# Nanobody mutations against ribosomal protein uL24

The site on uL24, a protein of the bacterial large ribosomal subunit, poses a problem of mixed chemistry. Its strands carry lysines and glutamates among threonines and aliphatic residues. A binder has to cover that surface while replacing the water around each polar group it buries. All structures and binding effects here are computed predictions, not measurements.

Target sequence: MYLKTGDKVIVTCGKDKNKQGKITEVLRSKDKVVVEGVNIIKKHIKPTNGNDGGIIEVEAPIHVSNVMLIDPKTNKRTRIGKELDKNGKKVRVTKKSNSKLD

Starting nanobody: QVQLVESGGGLVRTGGSLRLSCAASGSVSSINLRKWYRQAPGLQREWIATITPYDPIVYASSVEGRFTGSRENEETVYLYLNNLEPEDTAVYYCEVRVRRSGSHYWGQGTQVTVSS

Here is the predicted structure of the unmutated complex.
């Protein structure tokens, strides 16, 4: 199932289990997502023009198998299905409440 | 390599508005997406918005409806801050992600201060 930037998800396993947040970035080629407030790591940033560098804390990517979408209607975790809209274009819907995500 | 300069910060009263800009230079055509973050003293950086070339701009819940991003051109994006509250006081940062390598670059930030 395709997750998109802006989807609210819950982490289902690992050190961040049960944390929730919006997807801020999708890495499709790696089947990974970046989730607000999840998988915080320390990263060394080299000094460059305009940047002092140092150590910052940022969200690192996590694999999509470790998250589930939160249904915006029920606020519970859900799987994602697909339907056709009036123009015949596929749109994502939640399985729990059939809420349109697109 | 990409360099970023944020600007447009300043002091405003509660309810006021500002326009922040993020100007990129260097290998601008390699930019895949831009993010806005902010950091208040003593707190971790908070994601605010993600701007991709063609998709709708996505906002954090804390600012949705008040902040609006826009794409000026390949080099410059904006963030319009409306209905500002003291809790929006922070240094605002722009980050870019580069295609292929996935490297990211940050600007030095622009200070936004909201007074009561």
């Amino acid at each position: 199932m395709y997750l998109k930037t802006g989807d609210k998800v819950i982490v289902t396993c690992g050190k961040d289990k049960n944390k929730q947040g919006k997807i801020t970035e999708v890495l499709r080629s790696k089947d990974k997502v970046v989730v607000e407030g999840v998988n915080i790591i320390k990263k060394h940033i080299k000094p460059t023009n305009g940047n002092d560098g140092g150590i910052i804390e940022v969200e690192a990517p996590i694999h999509v198998s470790n998250v589930m979408l939160i249904d915006p209607k029920t606020n519970k975790r859900t799987r994602i299905g697909k339907e056709l809209d009036k123009n015949g274009k596929k749109v994502r819907v939640t399985k729990k409440s059939n809420s349109k995500l697109d | 390599q990409v360099q970023l300069v944020e600007s447009g910060g300043g002091l405003v009263r509660t309810g006021g508005s500002l326009r922040l800009s993020c100007a990129a230079s260097g290998s601008v055509s390699s930019i895949n997406l831009r993010k806005w973050y902010r950091q208040a003293p003593g707190l971790q950086r908070e994601w605010i918005a993600t701007i991709t070339p063609y998709d709708p701009i996505v906002y954090a819940s804390s600012v949705e409806g008040r902040f609006t991003g826009s794409r000026e051109n390949e080099e410059t994006v904006y963030l319009y801050l409306n209905n500002l509250e003291p809790e929006d006081t922070a240094v605002y940062y722009c980050e870019v992600r580069v295609r292929r390598s996935g490297s990211h670059y940050w600007g030095q930030g622009t200070q936004v201060t909201v007074s009561s």

Numbering is sequential along each chain and follows no antibody scheme. Mutations are always in the binder, and target residues are marked as such.

In the starting model, the binder's CDR1, CDR2 and CDR3 loops and part of its framework meet the target. Each trial mutates the running best, initially the starting nanobody, and is compared with it.

## V58M

The first trial makes V58M, and predicted affinity for the target worsens. In CDR2, V58 rests against target T5 and G6, whereas the methionine variant cannot be placed reliably on the target. A long, flexible chain may suit this spot less well than compact, branched valine. V58 stays.

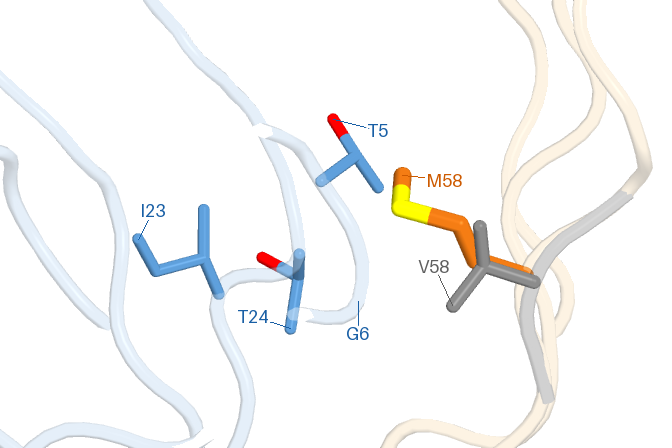
V58M laid onto the earlier design's pose near target T5, G6, I23 and T24, with the old side chain gray, the new one orange and target residues blue. These views use one predicted model apiece and draw its polar contacts as dashes; only those that persist from model to model count as bonds in the text.

## R99E

Taken alone, the R99E variant is predicted to bind more tightly than the running best. Neither arginine nor glutamate at this CDR3 position makes a consistent target contact, though framework R45 now lies against target I56. Reversing the charge might suit a lysine-rich target, but the contacts do not establish a cause. R99E is carried forward.

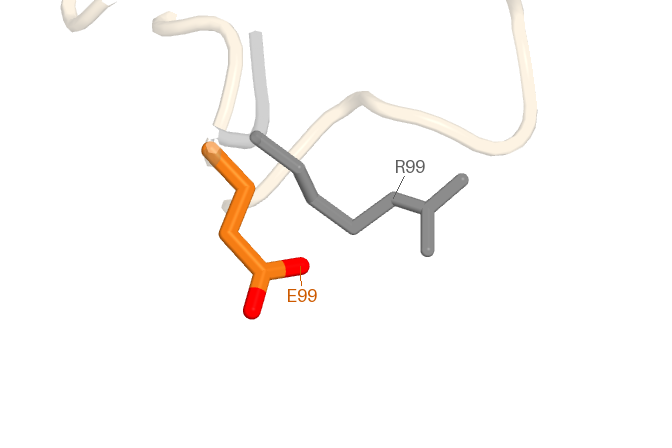
R99E, with no target residue close enough to be drawn.

## K35Y

K35Y greatly weakens predicted binding. K35, in CDR1, lies across target T24 and E25, with a hydrogen bond to the threonine and a salt bridge to the glutamate. Tyrosine replaces a flexible cation with a bulky neutral ring, and no dependable complex emerges. Lost charge pairing and poor fit could both contribute. K35 stays.

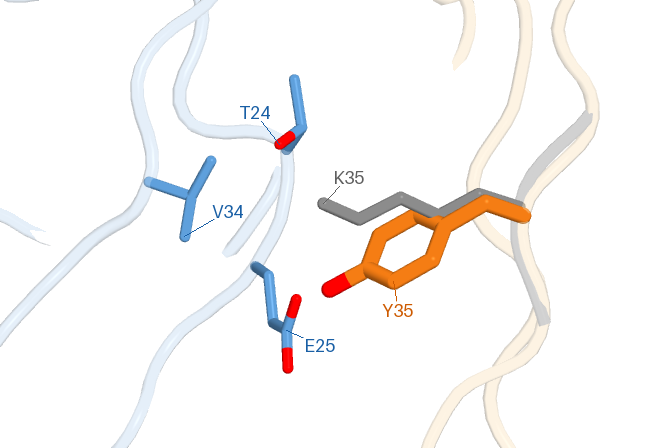
K35Y laid onto the earlier design's pose, near target T24, E25 and V34.

## T50Q

T50Q comes out as probably a far worse binder in the model. T50, in CDR2, fits against target T5 and T24 and hydrogen-bonds to the latter's backbone. With glutamine, the binding pose becomes uncertain. Its amide can also form hydrogen bonds, but probably extends too far to replace a short hydroxyl so close to the target's main chain. T50 stays.

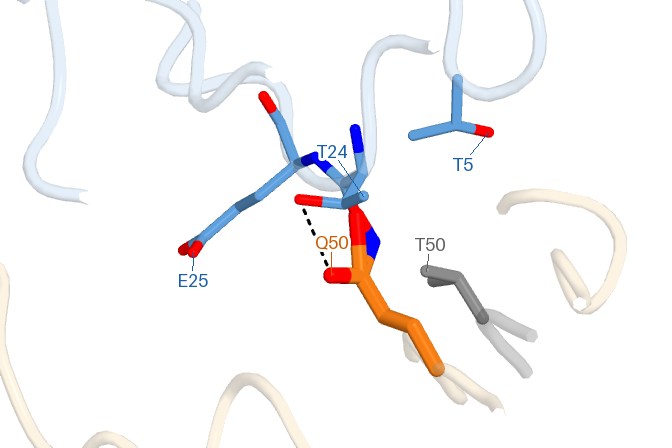
T50Q, shown with target T5, T24 and E25.

## L33F

The next trial makes L33F, and predicted affinity falls. L33, in CDR1, leans on target E25, while the phenylalanine variant has no well-defined position on the target. A larger, rigid ring may crowd the area where binder K35 and R97 pair with that glutamate. The mutation is dropped.

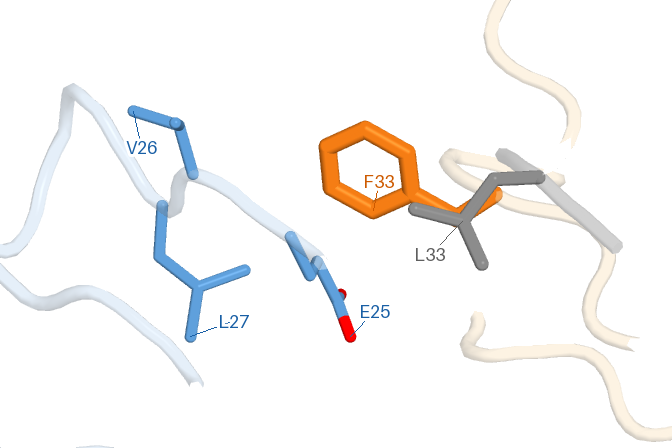
L33F, shown with target E25, V26 and L27.

## K35T

On its own, K35T is expected to bind far less tightly than the running best. The model no longer settles on a complex that could replace lysine's contacts with target T24 and E25. Threonine is small and tyrosine large, so bulk alone is an unlikely explanation for both results. Neither can supply the salt bridge, and K35 stays.

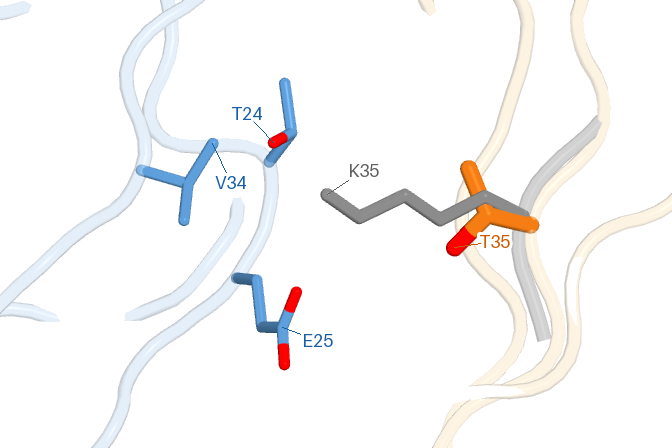
K35T laid onto the earlier design's pose, near target T24, E25 and V34.

## Y54E

Y54E strengthens predicted binding. This CDR2 position has no persistent target contact before or after. Elsewhere, binder Q44 gains close contact with target E57, and binder R97 with target L27. Binder Y37 loses a hydrogen bond to target E59, and binder T50 loses side-chain contact with target T24. These mixed shifts do not clearly explain the gain. Y54E joins the running best.

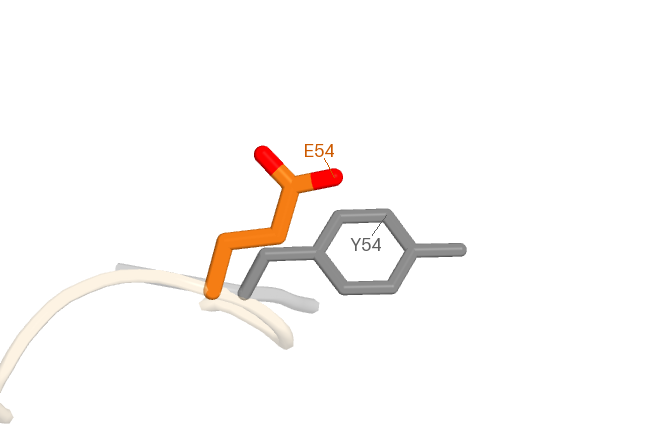
Y54E, with no target residue near enough to appear.

## L33S+T50D+R97L

L33S+T50D+R97L reads as a far worse binder by prediction. Beforehand, L33 touches target E25, T50 hydrogen-bonds to the backbone of target T24, and CDR3 residue R97 contacts target L27 and salt-bridges to target E25. The variant cannot be positioned with any certainty. Removing a cation and adding an anion near the target glutamate is plausibly costly, but no single mutation can be blamed. All three are dropped.

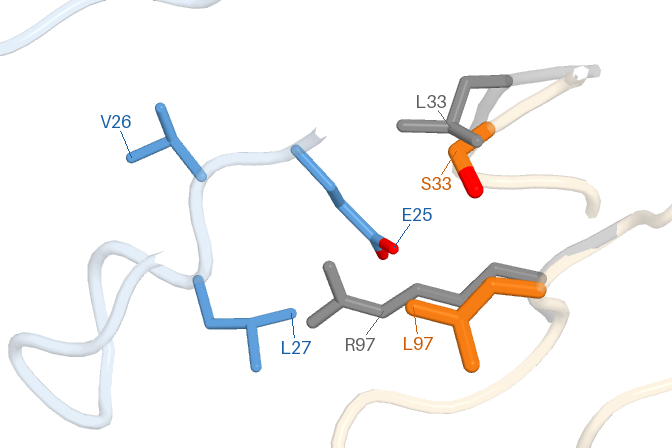
R97L and L33S laid onto the earlier design's pose, near target E25, V26 and L27.

## D55G

With D55G, predicted affinity is roughly maintained. Neither aspartate nor glycine at this CDR2 position holds a target contact, which fits the neutral result. Binder Q44 and R97 lose their close packing with target E57 and L27, respectively, at little apparent cost. The running best keeps D55.

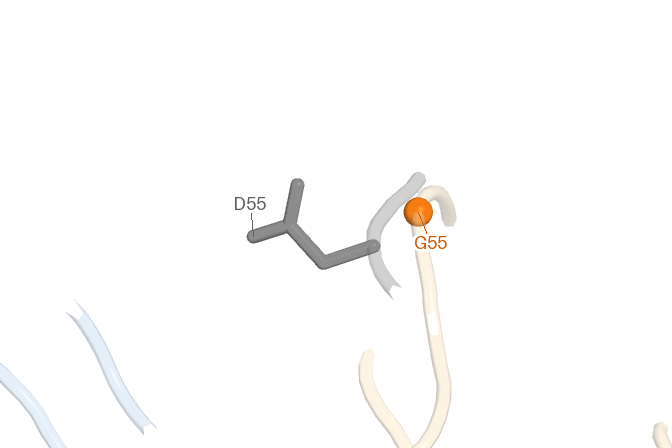
D55G, with no target residue within drawing range.

## V58G

By itself, V58G is expected to bind less tightly than the running best. Glycine trades valine's fit against target T5 and G6 for a backbone hydrogen bond to target T5. Binder D55 gains a salt bridge to target R28, and binder S61 and E99 gain hydrogen bonds to target K22 and S29, respectively. However, framework Q44 and R45 let go of target E57 and I56. The new polar contacts apparently do not repay the losses, so V58 stays.

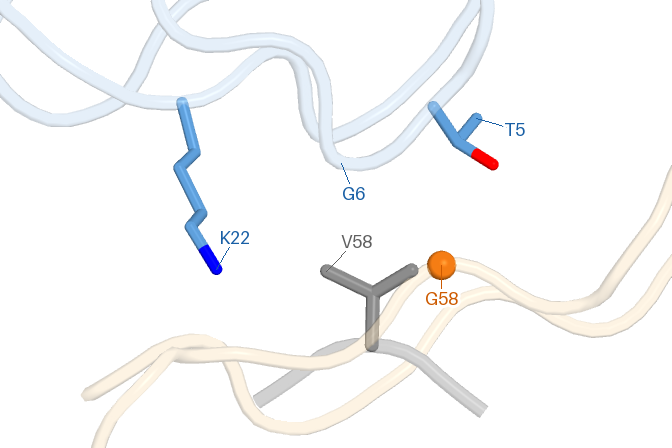
V58G, shown with target T5, G6 and K22.

## K35Q

K35Q sharply weakens predicted binding. Glutamine keeps much of lysine's reach and can donate hydrogen bonds, yet the model finds no reliable arrangement to succeed the contacts with target T24 and E25. Alongside tyrosine and threonine, this suggests that the positive charge is the essential feature. K35 is retained.

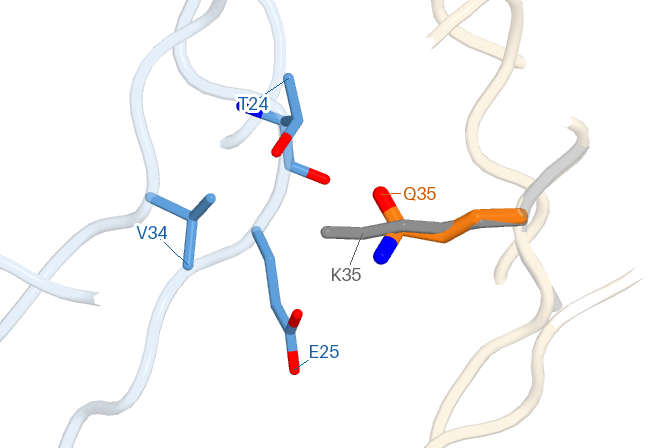
K35Q laid onto the earlier design's pose, near target T24, E25 and V34.

## L33A

L33A is probably a better binder, according to the model. Alanine still touches target E25. Its neighbor, binder N32, now hydrogen-bonds to target E25 and the backbone of target V26, and rests against target L27. A smaller side chain seems to let CDR1 approach the strand, consistent with the poorer result for phenylalanine. L33A is carried forward.

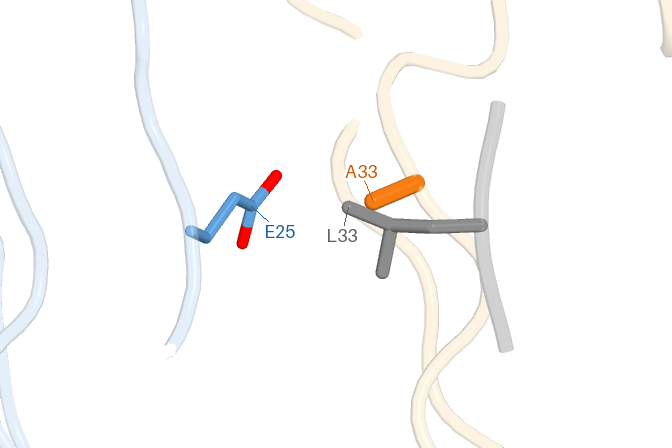
L33A, shown with target E25.

## V28T+H104S

This trial combines V28T+H104S, and predicted affinity improves. Position 28 in CDR1 has no regular target contact either way. In CDR3, H104 lies against target K43, which serine only grazes.

Binder R45 gains contact with target V58, while binder R97 comes near the like charge of target K43. Binder N32 loses contact with target L27, and binder Q44 loses its hydrogen bond to target E57. These changes offer no clear explanation, and neither mutation is tested alone. Both are carried forward.

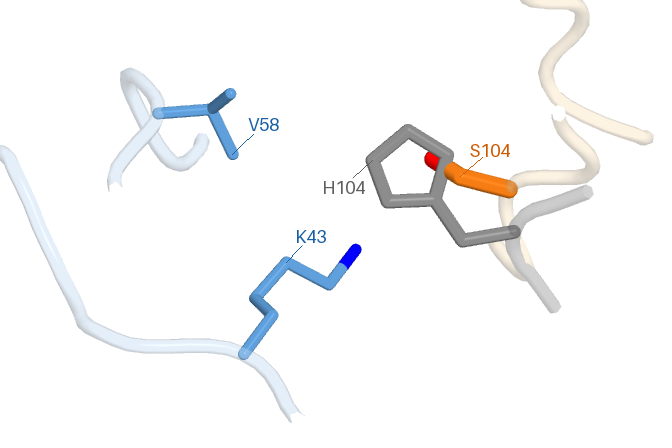
H104S, shown with target K43 and V58.

## V58I

In isolation, V58I is expected to bind about as tightly as the running best. Isoleucine covers target T5 and G6 just as valine does. Both branch at the beta carbon, unlike methionine and glycine, so that shape may be what suits this patch. The running best keeps V58.

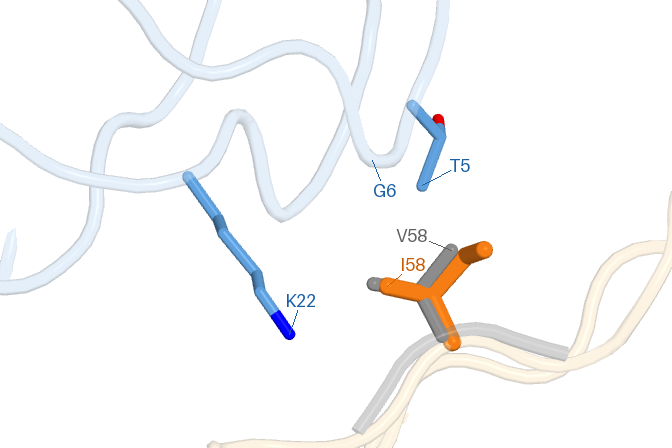
V58I, shown with target T5, G6 and K22.

## R34F+I57P+G102L

R34F+I57P+G102L strengthens predicted binding. Positions 34 in CDR1 and 57 in CDR2 make no lasting target contact before or after. In CDR3, G102 only brushes target K30, whereas leucine settles against target L27.

Binder E99 gains contact with target S29, the backbone hydrogen bond to target N51 passes from binder G107 to Q108, and binder R45 leaves target V58. The nonpolar pairing of leucines is a plausible benefit, although effects of the other mutations on loop shape cannot be separated from it. All three are carried forward.

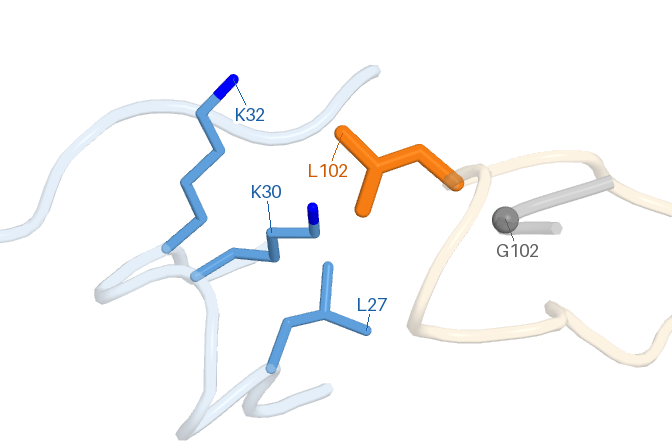
G102L, shown with target L27, K30 and K32.

## K35Y+V58Q

K35Y+V58Q registers as a far worse binder in the prediction. It replaces both the lysine paired with target E25 and the valine against target T5 and G6, leaving the pose unresolved. K35Y alone was very damaging in an earlier design and could account for this, so the effect of V58Q is unknown. Neither is kept.

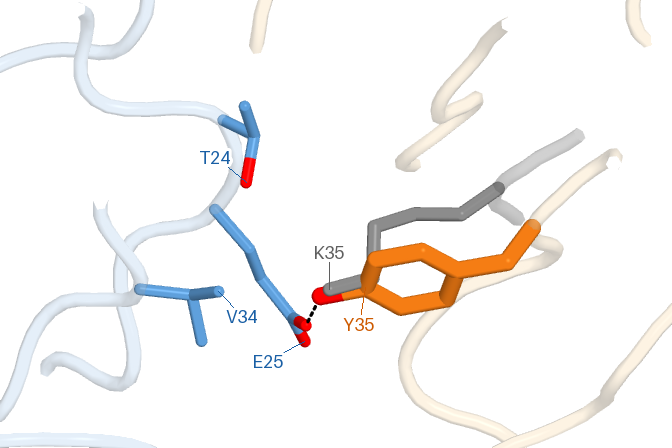
K35Y, shown with target T24, E25 and V34.

## A33S

After A33S, predicted affinity holds about level. Alanine by now has only a glancing contact with target E25, and serine has none that persists. Binder N32 loses its hydrogen bonds to target E25 and V26, while binder T52 gains contact with target T5. Small size may matter more at position 33 than any particular contact. A33 stays.

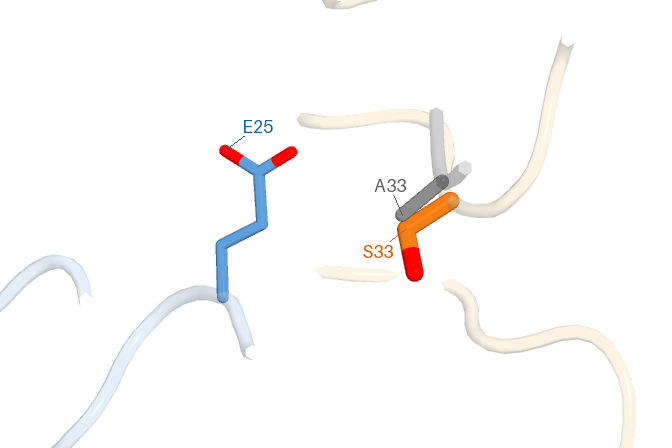
A33S, shown with target E25.

## N32S

Taken alone, N32S is predicted to bind about as tightly as the running best. Serine gives up asparagine's hydrogen bonds to target E25 and V26 and its contact with target L27. Binder K35 and E99 lose packing against target T24 and S29, respectively, while binder V58 gains it with target K22. The N32 contacts thus appear dispensable, which cautions against crediting them for the benefit of L33A. N32 stays.

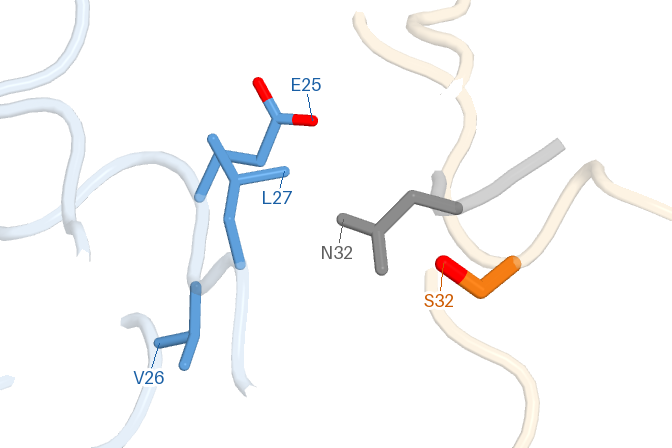
N32S, shown with target E25, V26 and L27.

## The resulting design

The best design overall carries V28T+L33A+R34F+Y54E+I57P+R99E+G102L+H104S. It is predicted to bind far better than the start, and its interface is modelled with confidence.

Final sequence: QVQLVESGGGLVRTGGSLRLSCAASGSTSSINAFKWYRQAPGLQREWIATITPEDPPVYASSVEGRFTGSRENEETVYLYLNNLEPEDTAVYYCEVRVERSLSSYWGQGTQVTVSS

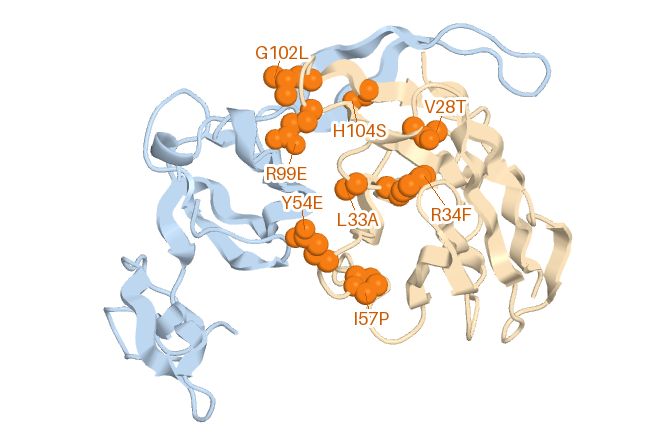
The whole final complex, with the target pale blue, the binder pale orange and side chains that differ from the start as orange spheres.

## What this target wants

The predictions favor an interface built around target T24 and E25. Binder K35 and R97 both salt-bridge to the glutamate, with the stronger evidence for K35, since R97 is never changed alone. Binder T50 supplies a short hydroxyl to the target backbone. Position 58 favors valine or isoleucine against target T5 and G6, and position 33 favors a small residue such as alanine or serine.

Around this core, the final model places binder L102 against target L27, and hydrogen-bonds binder E99 to target R28 and S29 and binder S104 to target K43. In the framework, W47 covers target T24 and E36, E64 pairs with target K22, and W106 lies on target I45, I56 and V58. These contacts are not tested individually. Glutamates at binder positions 54 and 99 are also favored, although neither contacts the target consistently when introduced.

The predictions argue against neutral replacements for K35, glutamine at 50, an aromatic ring at 33, and methionine or glycine at 58. They also caution against judging a mutation by its new hydrogen bonds alone.